# Designing a minibinder against a Flavobacterium aldolase-domain protein

The target is a Class II aldolase/adducin N-terminal domain-containing protein from Flavobacterium.

Target sequence: MYNLHYHIYQLPQPDIHKKGWYSFCLFNDTSGKSALLLLDASSVEIPKGLNEGIVFSVQEDQLPNQVKESLKKYPLFYQNGHGPFVLGAAQQSDVKKLFEKIGSQINTSYIYKDYLLANFALQLIHFGIKHFVLANAL

Starting minibinder: SDEKIEYYMEALQEVLEKEEEAEEQGGSKEERKKLFKTIDYLYGKIFGENEDEDFEIDEDFNLIEV

A model of the two together, with the target as the first chain:
Amino acid sequence: MYNLHYHIYQLPQPDIHKKGWYSFCLFNDTSGKSALLLLDASSVEIPKGLNEGIVFSVQEDQLPNQVKESLKKYPLFYQNGHGPFVLGAAQQSDVKKLFEKIGSQINTSYIYKDYLLANFALQLIHFGIKHFVLANAL
Amino acid sequence: SDEKIEYYMEALQEVLEKEEEAEEQGGSKEERKKLFKTIDYLYGKIFGENEDEDFEIDEDFNLIEV
């Protein structure tokens, strides 16, 4: 039920993002399109208008240091002026599947649950780099 | 490289799901130990905890020396 290293929230909620945590928000924008928002561990600030959606949060010490150093190089985080990223139909399907898998694992008693949740967090990060950073470089 | 990390992330998800099913269905201790070894290898490659030599992974998720 409660996981000290990982949380998932349905919006709206108070305190959806905490300093020391990375957050990944899947929500619908004002036009009804799905969007992905990444929140950096350095600030509690969130954008206005997050009324419906799902937030997955990961304590920053669950990510490898080399990943965290890499993340500083990519324009992914709201607090650095990036996103939200509007998703195409295929991207929306992929991200929704990841969030469904995260949600199905948060309440399990599986002995390697934390490994699986850490791996899902990395998949979301890699998705963002691949589709919103590297795709624009070509 | 990003392609190698993507491979490791997908492989780790698959082996974890296989091990979870084996735990639920009472798989043998010997078979589960092989899966645990592969899980630890993949986790270490992704998260940098174990920088062991490279292995290949067969279709049953066993580690094979290269």

Every structure here, and every effect on binding, comes from a computer prediction rather than a measurement.

Trial 1. Q: The starting design is our first template. On its first helix, Leu16 lies against target Tyr110, Tyr112, Tyr115 and Leu116, and on its second, Phe47 meets target Pro64, Ala118 and Leu122. What does p.Leu16Phe/p.Phe47Leu do? A: The variant is predicted to bind far worse and has no reliable docking position. A ring may crowd position 16, or leucine may underfill position 47, but the pair cannot be separated.

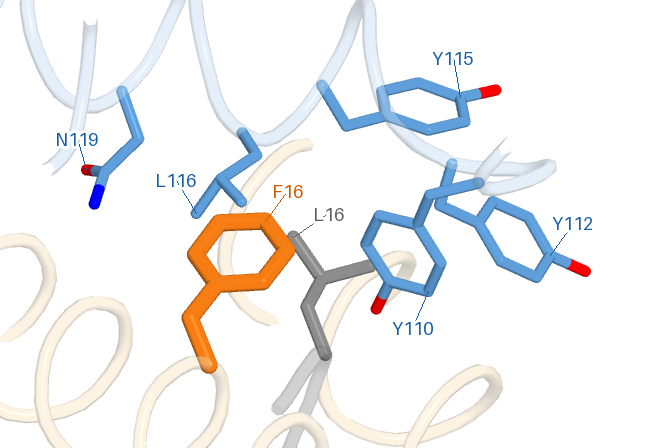
The p.Leu16Phe change near target Tyr110, Tyr112, Tyr115 and Leu116, with the old side chain gray, the new one orange and target residues blue. In every panel, a dashed line is a polar contact in that particular model; the text counts only contacts that most of the models share.

Trial 2. Q: Binder Ile39, on the second helix, rests against target Tyr112 and Tyr115. How does p.Ile39Met fare? A: It comes out far behind in the prediction, with no trustworthy placement. Both residues are hydrophobic, so shape probably matters: compact, branched isoleucine may fit these rings better than long, flexible methionine.

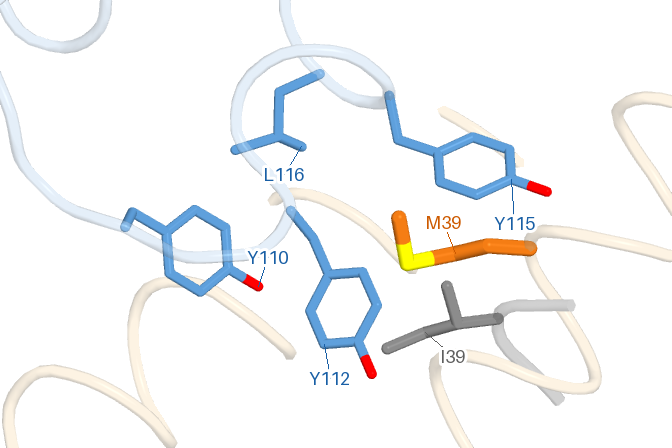
The p.Ile39Met change beside target Tyr112 and Tyr115.

Trial 3. Q: On the first helix, binder Glu6 touches target His126 and forms a salt bridge with Lys130. Binder Met9 touches target Leu122, Gln123 and His126, and its backbone hydrogen-bonds to Asn119. What about p.Glu6Gln/p.Met9Ala? A: This is predicted to bind better and becomes the template. Gln6 stays against His126 without the salt bridge, and Ala9 keeps only the backbone bond. Binder Asp2 gains hydrogen bonds to target Ser70 and Tyr74, suggesting that the helix settles differently, though neither change can take the credit alone.

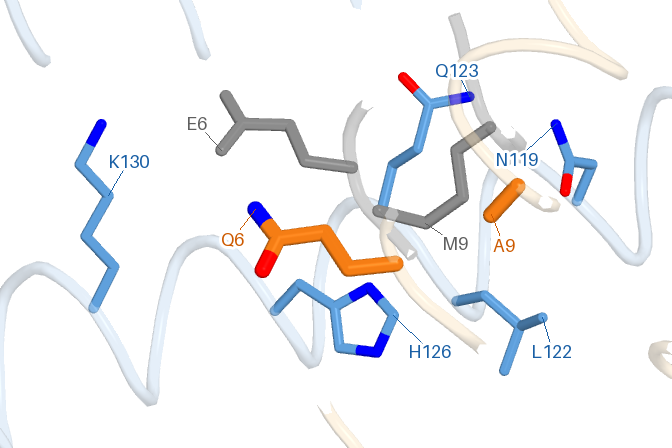
The p.Glu6Gln/p.Met9Ala changes with target Asn119, Leu122, Gln123, His126 and Lys130.

Trial 4. Q: Binder Glu19, on the first helix, hydrogen-bonds to target Tyr110. What happens when p.Glu19Asp shortens it? A: The variant is superior by the score and is carried forward. Asp19 keeps the bond and also lies against target Tyr110 and Tyr112. Binder Leu16 gains packing against Tyr110, and binder Glu23 bonds to the backbone of target Ile111, while binder Leu16 and Ile39 leave Tyr112. The shorter acid may draw the helix toward this target loop.

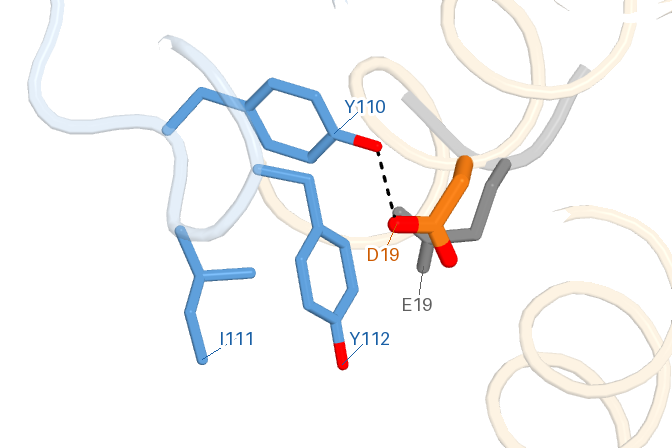
The p.Glu19Asp change beside target Tyr110, Ile111 and Tyr112.

Trial 5. Q: Binder Ala9 meets the target only through its backbone bond to Asn119. What is the effect of p.Ala9Lys? A: It is predicted to be very harmful, and the binder's position becomes uncertain. Methionine docks at this site in the starting design, so positive charge in a partly enclosed space is a likelier cause than length alone.

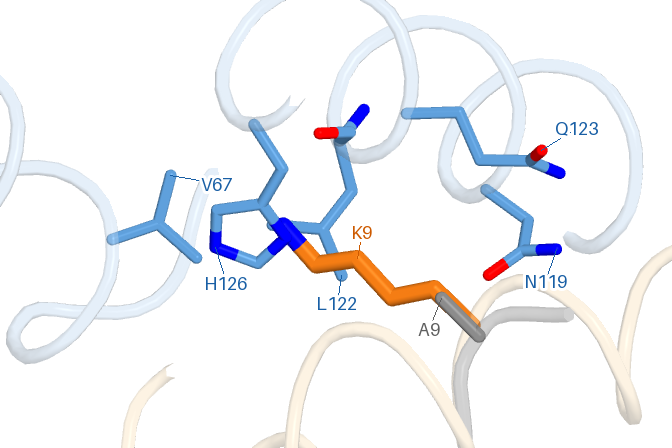
The p.Ala9Lys change, laid onto the earlier design's pose, near target Val67, Asn119, Leu122, Gln123 and His126.

Trial 6. Q: What does the opposite charge, p.Ala9Glu, do at that same backbone-bonded alanine? A: It comes out about level in the prediction, so Ala9 stays. Glu9 keeps the bond to target Asn119, touches Gln123 and hydrogen-bonds to His126. There is evidently room for a longer side chain, though the cost of stripping water from an acid may cancel the new contacts.

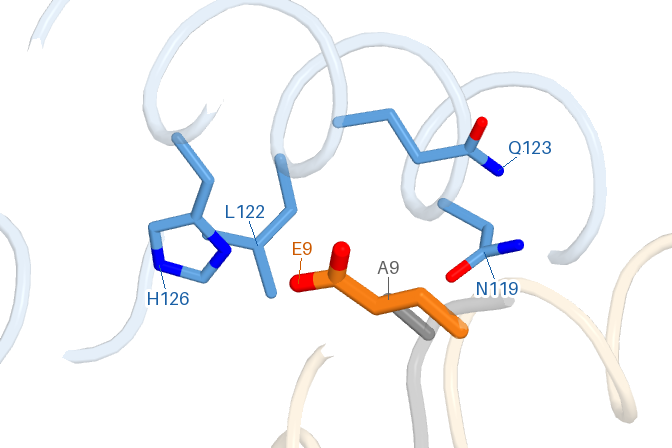
The p.Ala9Glu change with target Asn119, Gln123 and His126.

Trial 7. Q: Binder Glu17, on the first helix, forms a salt bridge with target Lys101, while binder Phe47 sits against target Pro64 and Ala118. How does p.Glu17Gln/p.Phe47Leu compare? A: It is far inferior by the score. Gln17 only grazes Lys101 and Leu47 keeps only Pro64, although binder Ile39 regains target Tyr112. The lost charge pair, the smaller hydrophobic surface or both could be responsible.

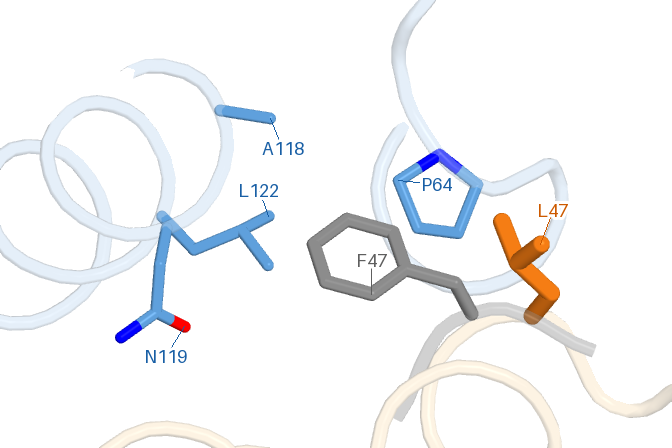
The p.Phe47Leu change near target Pro64, Ala118 and Leu122.

Trial 8. Q: Binder Glu23, further along the first helix, touches target Tyr110 and bonds to the Ile111 backbone. What if it changes together with the salt-bridging Glu17, in p.Glu17Gln/p.Glu23Lys? A: The pair is predicted to bind far worse, and no dependable complex emerges. Lysine cannot accept a backbone hydrogen bond as glutamate can, which may matter. However, Gln17 is shared with the previous trial and could contribute to both losses.

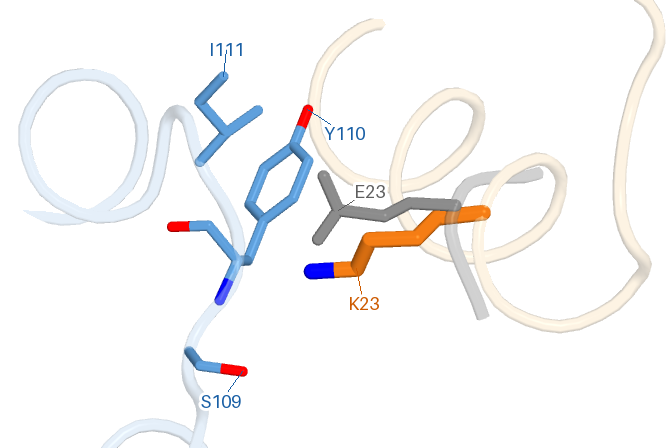
The p.Glu23Lys change, laid onto the earlier design's pose, beside target Ser109, Tyr110 and Ile111.

Trial 9. Q: Binder Gln13, mid-way along the first helix, touches target Phe120 and hydrogen-bonds to Gln123. Binder Arg32, on the second, brushes the target loop from Tyr110 to Tyr112. What follows from p.Gln13Thr/p.Arg32Asp? A: The variant comes out behind in the prediction. Thr13 keeps the bond but trades Phe120 for target Leu116, Asp32 makes no lasting contact, and binder Glu23 loses its bond to target Ile111. Reduced contact with either Phe120 or the loop could explain the drop.

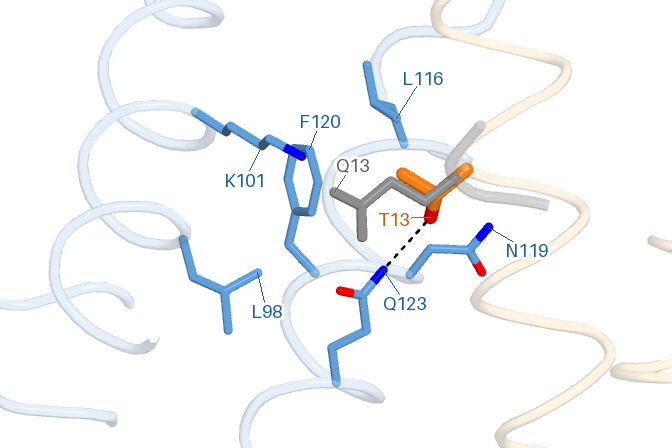
The p.Gln13Thr change among target Leu116, Phe120 and Gln123.

Trial 10. Q: Binder Glu17 pairs with target Lys101, and binder Ile46, on the second helix, makes a backbone hydrogen bond to target Gln66. What does p.Glu17Ser/p.Ile46Val do? A: It is predicted to be harmful. Ser17 has no stable partner, Val46 now touches target Leu122, and binder Phe47 picks up target Asn119. Removing Glu17 again accompanies a loss, which implicates the salt bridge without isolating it.

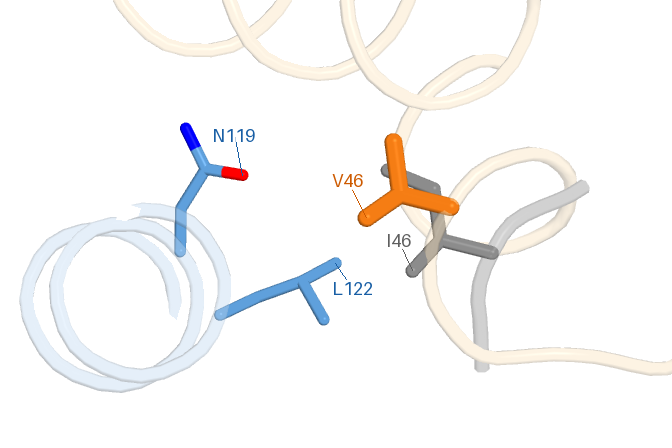
The p.Ile46Val change near target Asn119 and Leu122.

Trial 11. Q: Binder Leu12, on the first helix, leans on target Asn119, and binder Phe36, on the second, on target Tyr112. How does p.Leu12Val/p.Phe36Leu turn out? A: It is far inferior by the score and cannot be placed reliably. Both side chains shrink, so the loss may reflect a missing contact between aromatic rings, looser packing within the binder, or both.

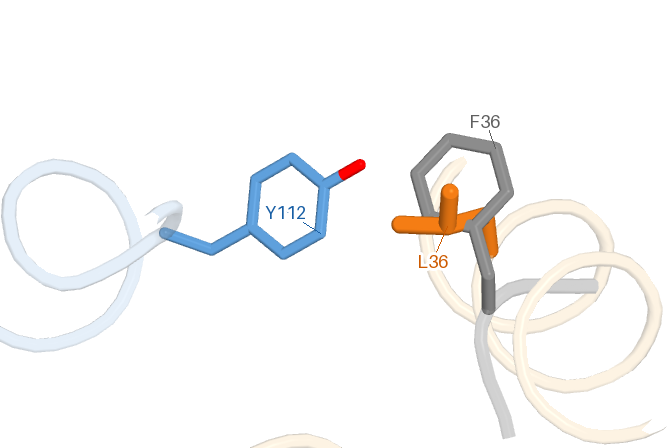
The p.Phe36Leu change beside target Tyr112.

Trial 12. Q: Binder Glu20 and Glu23 both touch target Tyr110, and hydrogen-bond to target Gln105 and the Ile111 backbone, respectively. What happens with p.Glu20Lys/p.Glu23Lys? A: The variant is predicted to bind far worse, with no convincing docked arrangement. Reversing both charges probably disrupts the hydrogen bonding around this loop, though each change's share is unknown.

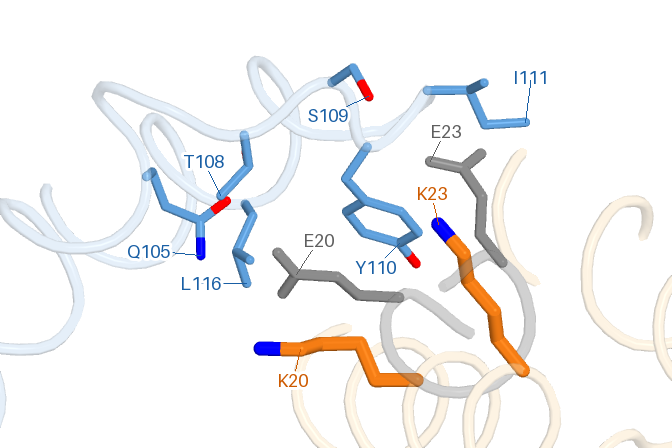
The p.Glu20Lys/p.Glu23Lys changes with target Gln105, Tyr110 and Ile111.

Trial 13. Q: Binder Gln6 touches and hydrogen-bonds to target His126. What comes of p.Gln6Ala? A: It is predicted to be harmless but brings no clear gain, so Gln6 stays. Ala6 still touches His126. Binder Gln13 adds a bond to target Asn119 and packing against Gln123, while binder Glu23 loses its bond to target Ile111. The hydrogen bond from position 6 appears dispensable.

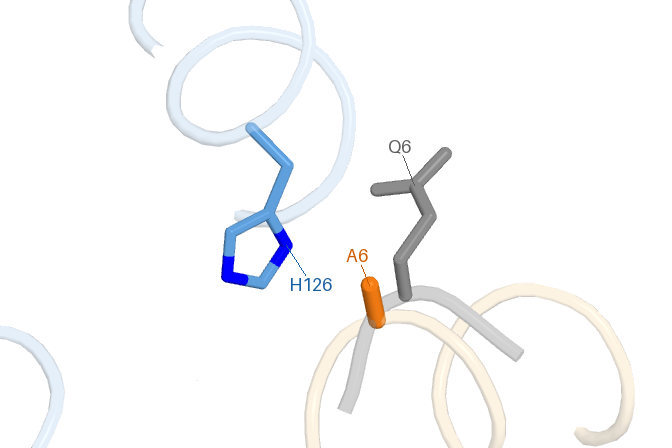
The p.Gln6Ala change beside target His126.

Trial 14. Q: Binder Tyr43, on the second helix, lies against target Tyr115. How does p.Tyr43Arg fare? A: It comes out ahead in the prediction and becomes the template. Arg43 keeps the Tyr115 contact, binder Ile5 gains target Val67, and binder Phe47 loses target Ala118. Arginine's flat, positively charged end can interact favorably with an aromatic ring, a plausible source of the gain.

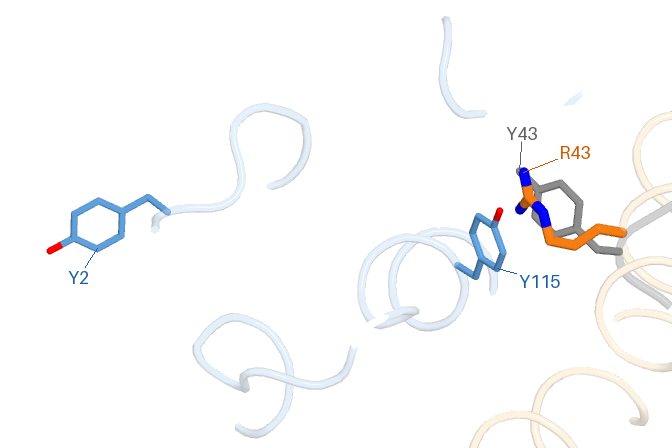
The p.Tyr43Arg change with target Tyr2 and Tyr115.

Trial 15. Q: Binder Leu16 sits among target Tyr110, Tyr115 and Leu116, and binder Arg43 also meets Tyr115. What is the effect of p.Leu16Asp/p.Arg43Leu? A: It is predicted to be very harmful, leaving the docking unresolved. Placing an acid in the hydrophobic surroundings of position 16 is probably costly, and losing the arginine may add to that.

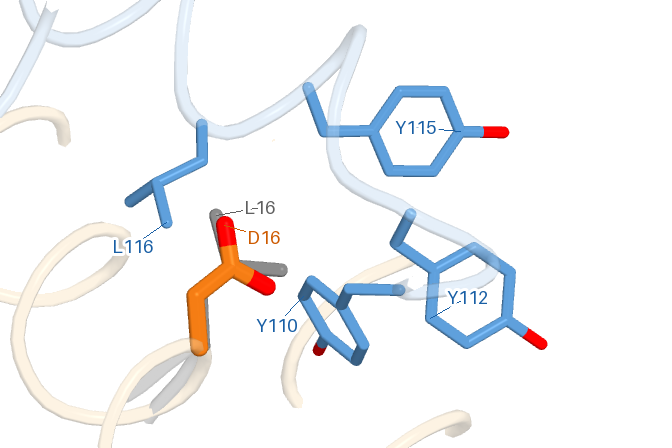
The p.Leu16Asp change, laid onto the earlier design's pose, among target Tyr110, Tyr112, Tyr115 and Leu116.

Trial 16. Q: Binder Ile5, early in the first helix, contacts target Gln66, Val67 and His126. What about p.Ile5Thr? A: It is predicted to bind about equally well, and the template keeps Ile5. Thr5 retains only His126, binder Ala9 gains target Leu122, and binder Gln13 loses its bond to target Gln123. Isoleucine's extra contacts seem to add little overall.

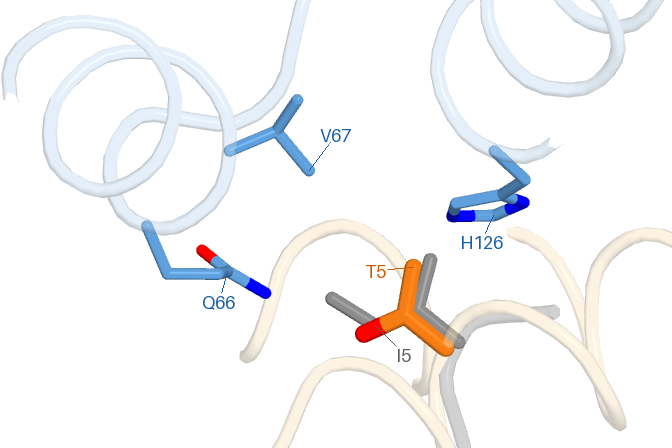
The p.Ile5Thr change near target Gln66, Val67 and His126.

Trial 17. Q: In the current template, binder Ile46 only skims target Pro64, Asn119 and Leu122. What does p.Ile46Glu do? A: It is roughly equal by the score and is not adopted. Glu46 hydrogen-bonds to Asn119, and both it and binder Phe47 rest against Leu122. Meanwhile binder Asp2 loses its bonds to target Ser70 and Tyr74, and binder Ile5 leaves target Gln66, so gains and losses may cancel.

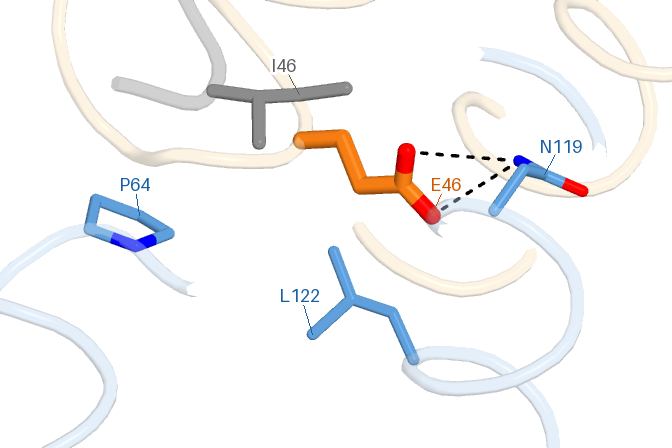
The p.Ile46Glu change with target Pro64, Asn119 and Leu122.

Trial 18. Q: Binder Asp2, at the start of the first helix, hydrogen-bonds to target Ser70 and Tyr74, while binder Gln13 touches target Phe120 and bonds to Gln123. How does p.Asp2Met/p.Gln13Trp compare? A: It is predicted to bind better and becomes the template. Met2 lies against target Val67 and Ser70, and Trp13 spans target Leu98, Lys101, Phe120 and Gln123. Binder Gln6 gains a bond to Gln123, and binder Leu12 leaves target Asn119. Covering more hydrophobic surface likely helps, though either change could supply the benefit.

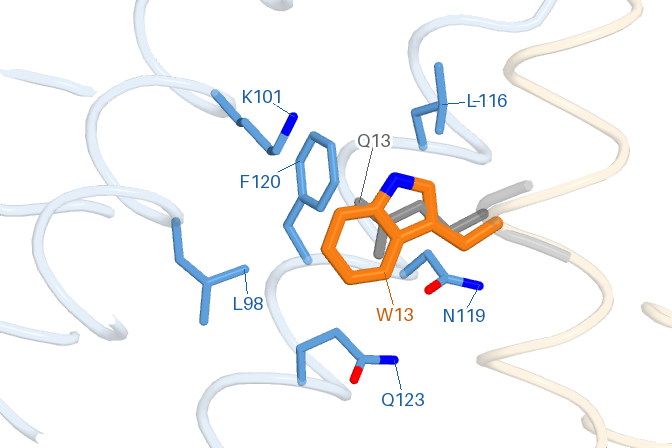
The p.Gln13Trp change among target Leu98, Lys101, Phe120 and Gln123.

Trial 19. Q: Binder Arg43 rests on target Tyr115. What happens with p.Arg43Lys, which keeps the charge? A: It comes out behind in the prediction, so Arg43 stays. Lys43 still touches Tyr115, but the surrounding contacts rearrange. Binder Leu16 and Ile39 shift their packing to target Tyr112 from Tyr110 and Tyr115, respectively, binder Phe47 gains Tyr115, and binder Glu23 loses its bond to target Ile111. Charge alone seems insufficient, and arginine's flat shape may matter.

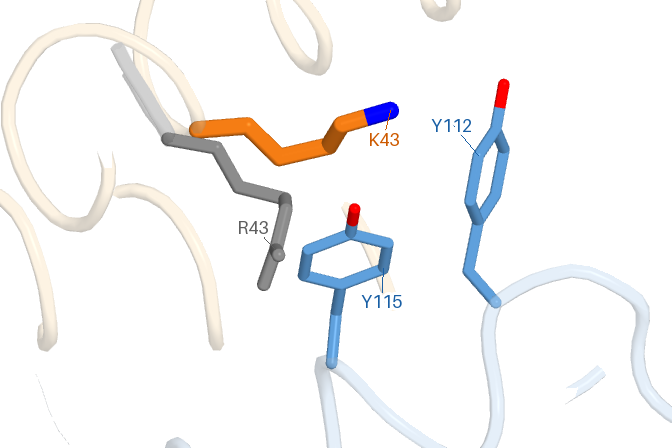
The p.Arg43Lys change beside target Tyr112 and Tyr115.

The best design overall is the template from trial 18, which carries p.Asp2Met/p.Glu6Gln/p.Met9Ala/p.Gln13Trp/p.Glu19Asp/p.Tyr43Arg. It is predicted to bind far better than the starting design, and its interface is modelled with confidence.

Final minibinder: SMEKIQYYAEALWEVLEKDEEAEEQGGSKEERKKLFKTIDYLRGKIFGENEDEDFEIDEDFNLIEV

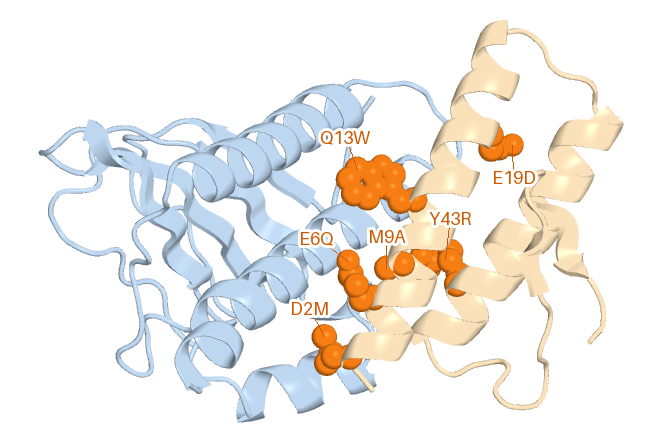
The whole final complex, with the target pale blue, the binder pale orange and side chains that differ from the start as orange spheres.

What does this target want from a binder? The predictions favor a first helix with a hydrophobic center: Leu16 against target Tyr110, Tyr115 and Leu116, and a large aromatic at position 13 reaching target Leu98 and Phe120, although Trp13 shares its credit with Met2. Beside that center they favor acids. The short Asp19 is the best-supported choice, joined by Glu20 and Glu23 around target Gln105, Tyr110 and Ile111. Binder Glu17, near target Lys101, also looks worth keeping, but the evidence for all three glutamates comes from paired changes.

On the second helix, the predictions favor branched Ile39 and Arg43 against target Tyr115. Paired changes also suggest keeping aromatic rings at binder positions 36 and 47, facing target Tyr112 and Pro64. Binder positions 5, 6 and 46 are more forgiving, and position 9 accepts alanine or glutamate.

The clearest things to avoid are lysine at binder position 9 or 43 and methionine at 39, each predicted to be harmful on its own. With less certainty about the individual changes, the predictions also disfavor a ring or an acid at 16, lysine at 20 or 23, and smaller side chains at 12, 36 or 47.